# Nanobody variants against a bacterial RCK C-terminal domain-containing protein

The target was a bacterial RCK C-terminal domain-containing protein.

Target sequence: MDYLELSPDISIVEMRAPKRYIGQSLAQADLRQKYGLTVIAVRRQDEMIINPPAEFVIEPGDELIVIGAMEGAEQLSE

Starting nanobody, numbered sequentially along the chain: QVQLVESGGGLVQAGGSLRLSCAASGNTFLLYIVGWYRQTPGSQRELVATIIMVRNREAGNTNYVDSVKGRFTISGDNAKNTVYLQMSSLKPEDTAVYYCNLNYYNPESGGLDEYWGQGTQVTVSS

Modelled complex:
């Protein structure tokens, strides 16, 4: 599932972590401030990491499950 | 304030079945994620299954660890804010305390609010 619209202003999106954020913690990436998105889970290989902590470091191959406005998710994926 | 009520644990013979329930009291949630974890003495809690619950939608994305695939099914009832773990073909190695973990999206804060249940004992005899 790539995205799910919950309301006009809120969607859940599953996306590959952008290369520019690999090696950063979630605190450093600050996706809520920059894009209005909250990371609710990370899929790493076959493992689901629910509600990852701020110091969680994004690694290559991670898929981010985020919630927020679709425009923010589109900007993040550019 | 959210409260979680777990139920359905107990003693069962190998090959048997149990259904665990995790009921969340309080408001209707826009989105919440439930994980069932289990723990044996001397070990860390192990995630067993997850489900993403979305208001007004069929229960969505589920995930299972390999050791329970094909034997356990996680499901949800949005009208009751309740998630179930149907455990079938139980083995003695499934003996553990099972914990419900709930994270719901709080639109006011823009973050997730986390809650844990008290745990329910599952004992599978040979």
């Amino acid at each position: 599932m790539d995205y799910l619209e919950l309301s006009p202003d809120i969607s859940i999106v599953e996306m590959r972590a952008p290369k520019r954020y690999i090696g950063q913690s979630l605190a450093q990436a600050d996706l809520r401030q920059k894009y209005g998105l909250t990371v609710i889970a990370v899929r790493r290989q076959d493992e689901m990491i629910i509600n990852p902590p701020a110091e969680f470091v994004i690694e290559p191959g991670d898929e981010l499950i985020v919630i927020g406005a679709m425009e923010g998710a589109e900007q993040l994926s550019e | 304030q959210v409260q979680l009520v777990e139920s359905g644990g107990g003693l069962v013979q190998a090959g048997g079945s149990l259904r665990l329930s995790c009921a969340a009291s309080g408001n209707t949630f826009l989105l919440y994620i439930v994980g069932w974890y289990r723990q044996t003495p001397g070990s860390q809690r192990e995630l067993v299954a997850t489900i993403i619950m979305v208001r007004n939608r069929e229960a969505g994305n589920t995930n299972y660890v390999d050791s329970v695939k094909g034997r356990f099914t996680i499901s949800g009832d949005n009208a009751k804010n309740t998630v179930y773990l149907q455990m079938s073909s139980l083995k003695p190695e499934d003996t553990a305390v099972y914990y419900c973990n709930l994270n719901y999206y709080n639109p006011e804060s823009g973050g997730l609010d986390e809650y844990w249940g008290q745990g329910t004992q599952v004992t599978v005899s040979s």

All structures and binding effects here came from computational prediction, not from measurement.

## CDR3 and the target's Arg32 and Thr38

The first variant combined Y105M and G110T in the binder's CDR3. Tyr105 had packed against target Ile67, and the Gly110 backbone had hydrogen-bonded to target Thr38. The short version: likely worse binding than the template, meaning the best design so far, here the starting nanobody. No reliable binding pose emerged, and the cost could not be assigned to either mutation.

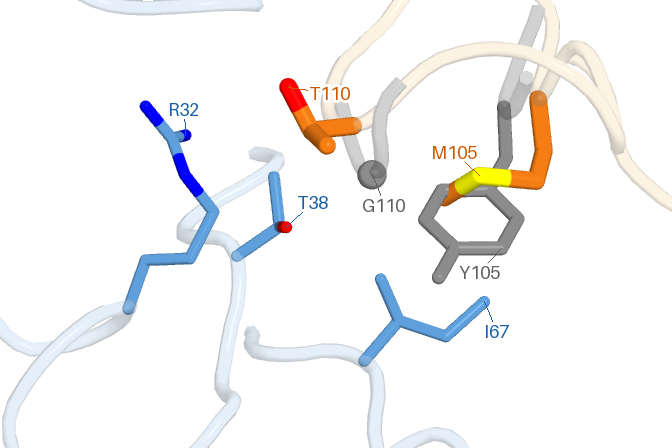
G110T and Y105M near target Arg32, Thr38 and Ile67, with old side chains in gray, new ones in orange and target residues in blue. In every panel, a dashed line is a polar contact in that particular model; the text follows the consensus of the predictions, so the two can differ.

S109A changed a CDR3 serine whose backbone hydrogen-bonded to target Arg32. Relative to the template, predicted binding stayed about the same. Ala109 only grazed Arg32, and binder Leu30 lost contact with target Ile10, so those interactions seemed dispensable. The serine was kept.

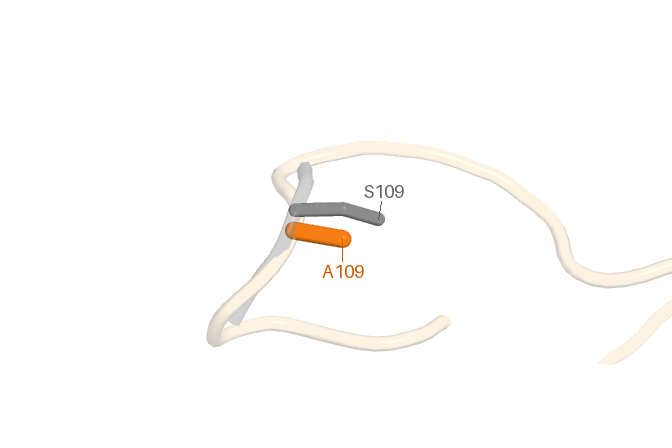
S109A, with no target residue close enough to be drawn.

G111D replaced a CDR3 glycine that made little contact with target Arg32 and Thr38. Under this mutation, predicted affinity went up. Asp111 formed a salt bridge with Arg32, so the gain probably came from placing a negative charge beside a positive one. This variant became the template.

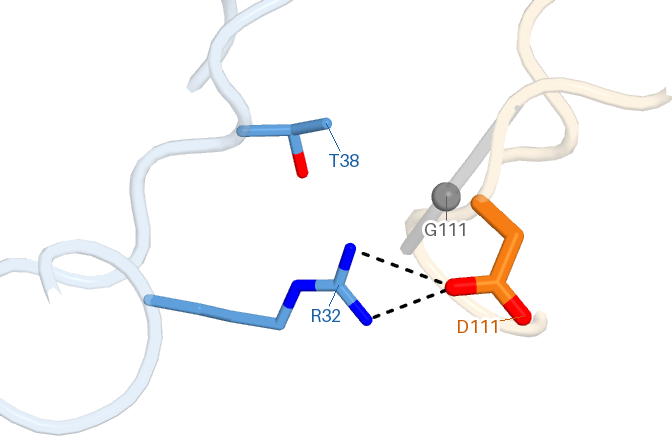
G111D beside target Arg32 and Thr38.

G110P altered the neighboring glycine, whose backbone now hydrogen-bonded to target Arg32 and Thr38. In short, binding was likely worse. Pro110 packed against Arg32 and kept that backbone hydrogen bond, but lost the one to Thr38. Proline lacks an amide hydrogen and restricts the backbone, and either feature could explain the loss.

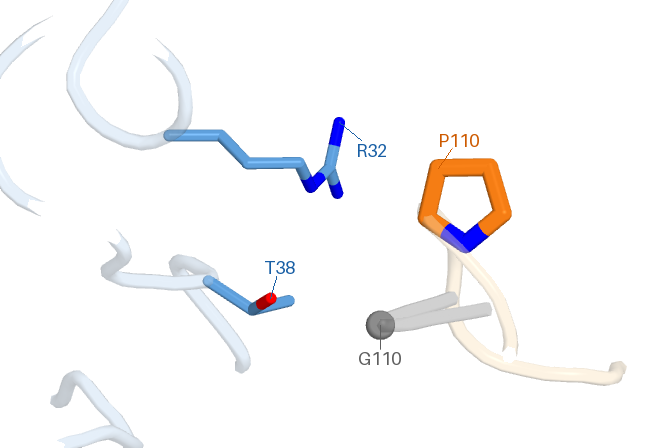
G110P beside target Arg32 and Thr38.

## The CDR loops along the target's strands

V54F in CDR2 was paired with Y105L in CDR3. Binder Val54 had rested on target Leu4 and Leu6, and Tyr105 on target Ile67. Compared with the template, predicted binding deteriorated sharply, and the complex could not be modelled with confidence. Both replacements were hydrophobic, which suggested that shape mattered too, though their effects could not be separated.

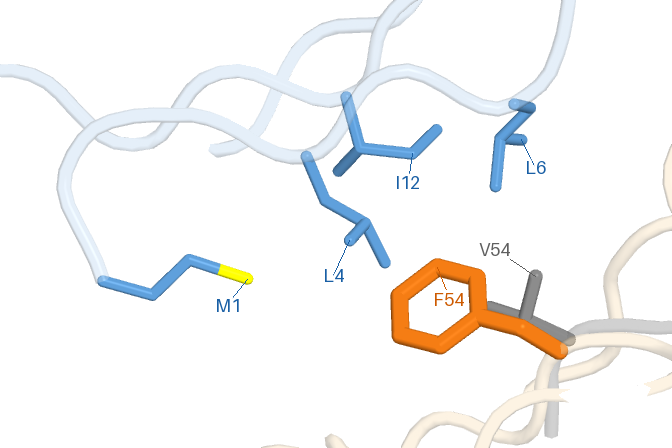
V54F among target Met1, Leu4, Leu6 and Ile12.

L31Y changed a CDR1 leucine nestled against target Leu6, Ile12 and Ile40. With this mutation, expected affinity went down. Tyr31 touched Leu6 and Ile67 instead. Binder Tyr105 gained contacts with target Ile40 and Asn51, but binder Leu30 and Ile33 lost packing, and binder Asp66 approached the like-charged target Asp46. The larger ring appeared to push the nanobody into a poorer fit.

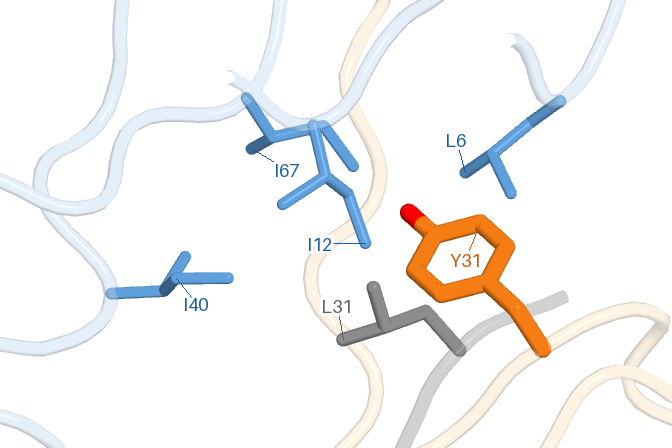
L31Y among target Leu6, Ile12, Ile40 and Ile67.

L30Q and Y105V came together. Leu30, in CDR1, had covered target Leu6 and Ile10, while Tyr105 had contacted target Ile67. The upshot: likely much worse binding, with no dependable pose. Putting a polar amide against hydrophobic residues could have been costly, as could shortening the side chain at 105, but this variant did not distinguish them.

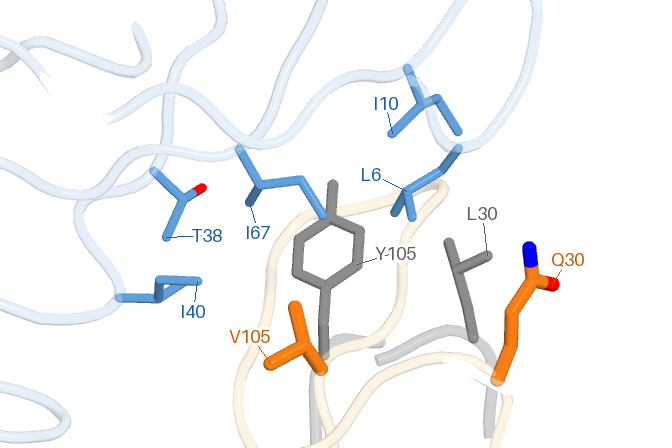
Y105V and L30Q near target Leu6, Ile10, Thr38, Ile40 and Ile67.

## CDR3 and CDR1 around the target's Thr38 and Ile40

G110A added a methyl group to the glycine whose backbone bonded to target Arg32 and Thr38. Against the template, computed binding was essentially unchanged. Ala110 preserved those hydrogen bonds, suggesting that a small side chain was acceptable if the backbone could still engage the target. The template retained glycine.

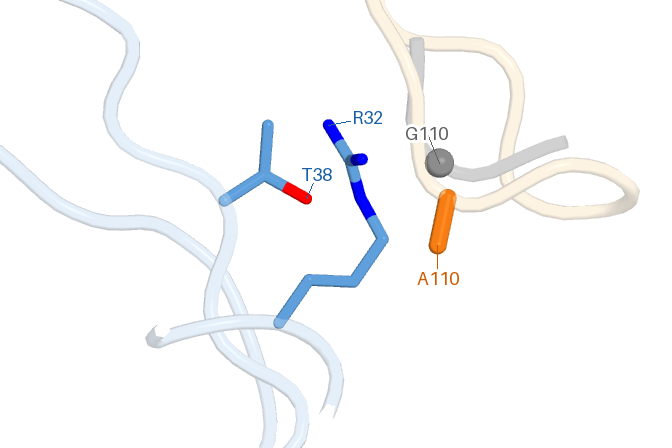
G110A next to target Arg32 and Thr38.

The next variant carried I33L in CDR1 and L112Q in CDR3. Binder Ile33 had packed against target Ile40 and Ile50, and binder Leu112 against target Ile40 and Asn51. Under this pair, predicted affinity fell steeply, leaving no trustworthy pose. One mutation changed branching and the other added polarity, and either might have disturbed the packing around Ile40.

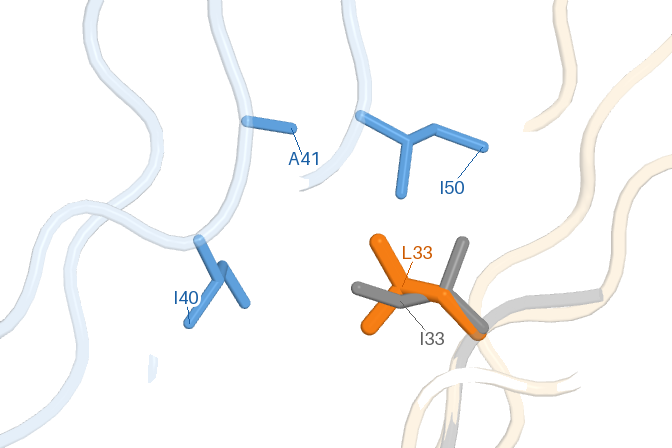
I33L near target Ile40, Ala41 and Ile50.

Y105K and D111Q replaced the tyrosine on target Ile67 and the aspartate paired with target Arg32. In brief, binding was likely far worse, and the nanobody could not be placed reliably. Neutral glutamine could not form the salt bridge, and lysine put a charge at a hydrophobic contact. Both were plausible causes.

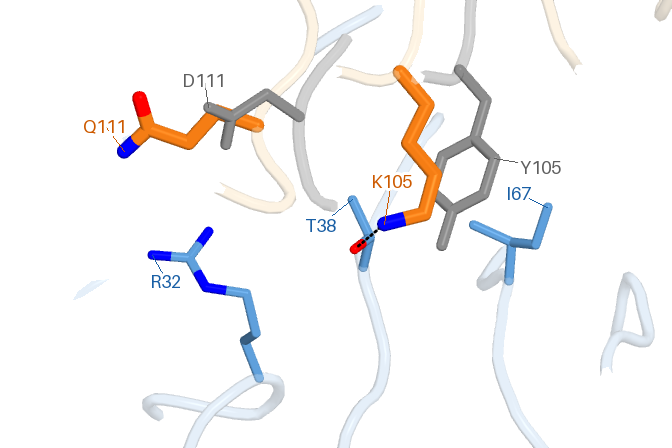
Y105K and D111Q near target Arg32, Thr38 and Ile67.

## CDR3 at the target's Asn51 and Ile67

N103Q lengthened a CDR3 asparagine that packed against target Asn51 and hydrogen-bonded to it. Relative to the template, predicted binding improved. Gln103 kept the hydrogen bond while the surrounding interface shifted. Binder Leu31 traded target Leu6 for Ile67, binder Ile33 reached Asn51, and binder Ile52 met target Ile50. Binder Val54 left target Leu4, and binder Asn61 lost its hydrogen bond to target Arg43. The longer amide may have let the nanobody settle into better packing, and N103Q joined G111D in the template.

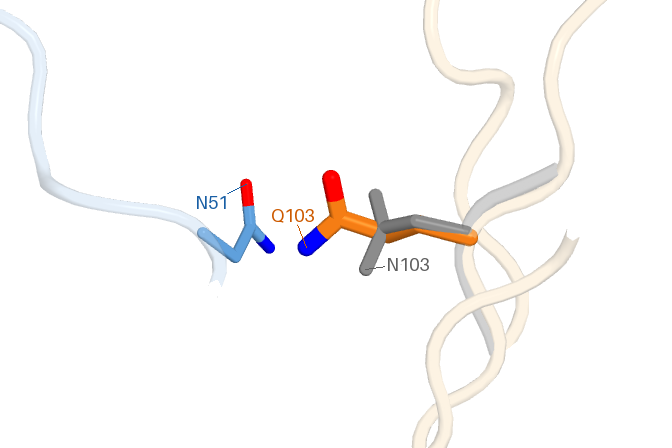
N103Q at target Asn51, with the old binder laid onto the new pose.

Y105R, made on its own, replaced a tyrosine that now lay against target Ile10, Thr38 and Ile67. With it, modelled affinity dropped a long way, and no convincing pose was found. A flexible, charged side chain probably suited this largely nonpolar patch poorly, and the nearby target Arg32 may have repelled it. The earlier paired results with Met, Leu, Val and Lys were consistent with a need for the ring, but only this variant isolated the position.

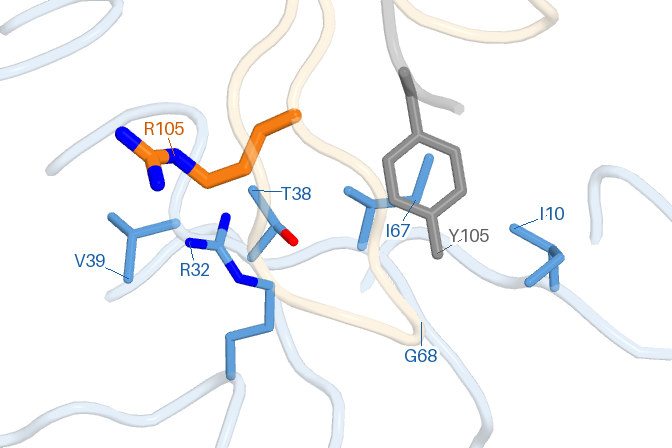
Y105R near target Ile10, Arg32, Thr38, Val39, Ile67 and Gly68, with the variant laid onto the earlier design's pose.

Q103H exchanged the glutamine bonded to target Asn51 for histidine. The short answer: likely worse binding. His103 still hydrogen-bonded to Asn51 and packed against it and target Ile50, and some contacts appeared elsewhere. However, the contacts that binder Leu31, Ile33 and Ile52 had gained with N103Q disappeared. Since Asn, Gln and His all made the hydrogen bond, glutamine's advantage seemed to lie in the surrounding fit.

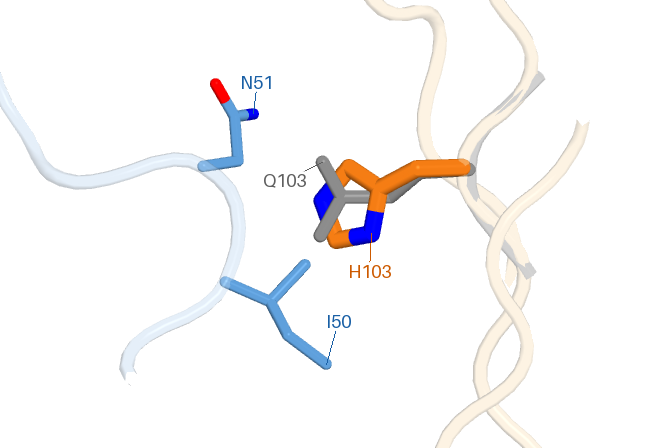
Q103H near target Ile50 and Asn51, with the old binder laid onto the new pose.

## CDR3 position 110 and CDR1 position 31

G110D put an aspartate in place of the glycine whose backbone bonded to target Thr38. Compared with the template, predicted binding deteriorated severely, and the pose became uncertain. The residue that had helped at 111 thus did not suit the position next door. Given the results with alanine and proline, position 110 probably had little room beyond a methyl group and depended on its backbone geometry.

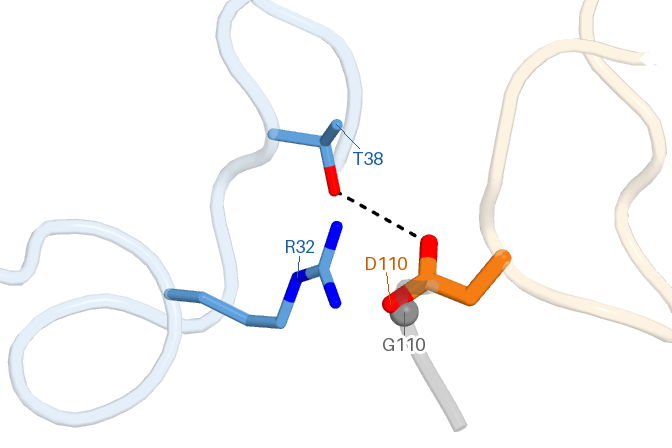
G110D beside target Arg32 and Thr38.

L31F replaced the CDR1 leucine, by then packed against target Ile12, Ile40 and Ile67. Under this mutation, computed affinity went far down, with no credible pose. Phenylalanine lacks tyrosine's hydroxyl, so the bulk or flat shape of the ring was the likeliest problem shared with L31Y.

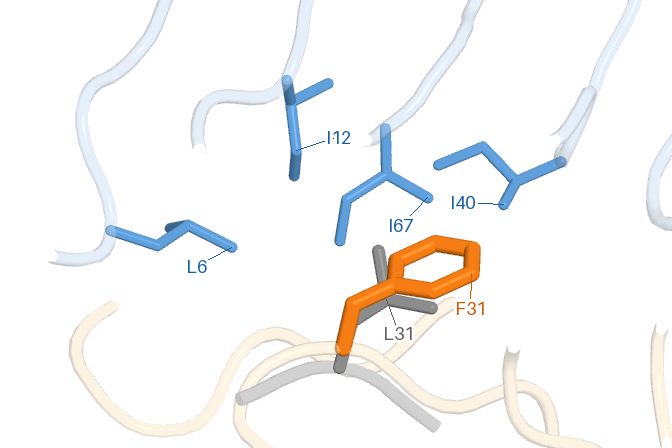
L31F among target Leu6, Ile12, Ile40 and Ile67, with the variant laid onto the earlier design's pose.

## CDR2 and the target's Ile50

I52M in CDR2 was combined with P107E in CDR3. Binder Ile52 had touched target Ile50, and Pro107 had rested on target Ile10. The summary: likely better binding. Met52 reached both Ile40 and Ile50, whereas Glu107 only brushed target Ser7 and Ile10. Binder framework residue Asn63 gained packing on Ile50 and a hydrogen bond to its backbone, and binder Ser109 regained its backbone bond to target Arg32. Methionine's longer reach offered one explanation and a CDR3 loop freed of proline another, but neither mutation was tested alone. Both entered the template.

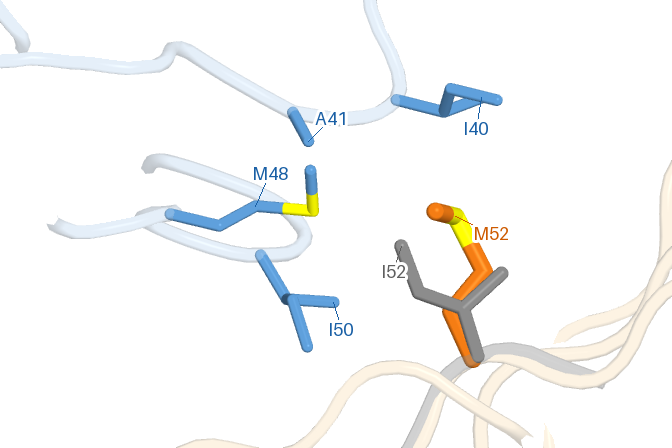
I52M near target Ile40, Ala41, Met48 and Ile50.

T50I changed the binder's Thr50, a CDR2 residue packed against the target's Ile50. Relative to the template, predicted binding held roughly steady. The new isoleucine kept that contact, and binder Leu112 picked up target Thr38. Either branched side chain seemed adequate here, and threonine stayed.

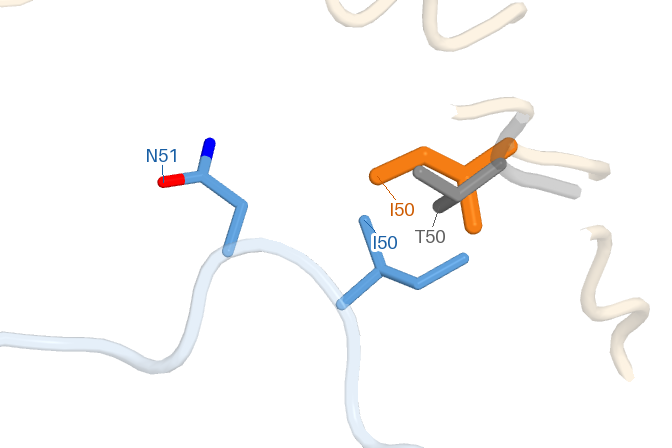
Binder T50I near target Ile50 and Asn51.

## The whole interface

The best design carried I52M, N103Q, P107E and G111D. It was predicted to bind far better than the starting nanobody, with a confidently modelled interface.

Final sequence: QVQLVESGGGLVQAGGSLRLSCAASGNTFLLYIVGWYRQTPGSQRELVATIMMVRNREAGNTNYVDSVKGRFTISGDNAKNTVYLQMSSLKPEDTAVYYCNLQYYNEESGDLDEYWGQGTQVTVSS

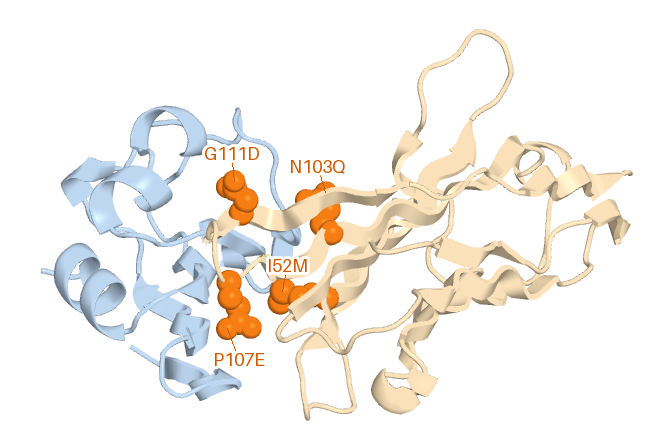
The final complex, with the target in pale blue, the binder in pale orange and side chains that differ from the start as orange spheres.

The predictions favored closely fitted hydrophobic side chains over the target's strands. Binder Leu31 sat against target Ile12, Ile40 and Ile67, and binder Tyr105 against Ile10 and Ile67. Binder Leu30 and Val54 covered target Leu6, while binder Ile33, Thr50 and Met52 gathered around target Ile50. The preferences at 30, 33, 52 and 54 were less certain, because those positions changed only in pairs.

Among polar contacts, the predictions favored aspartate at binder position 111 for target Arg32, glutamine at 103 for target Asn51, and glycine or alanine at 110 to keep the backbone bonded to target Thr38. Binder Asn63 added hydrogen bonds to the backbone of target Met48 and Ile50. Alanine at 109 and isoleucine at 50 were tolerated without a clear gain.

The binder changes that the predictions argued against were aromatic rings at 31, histidine at 103, and proline or aspartate at 110. They also favored leaving Tyr105 alone: arginine was strongly disfavored there, and every variant that replaced the tyrosine lost its well-defined pose.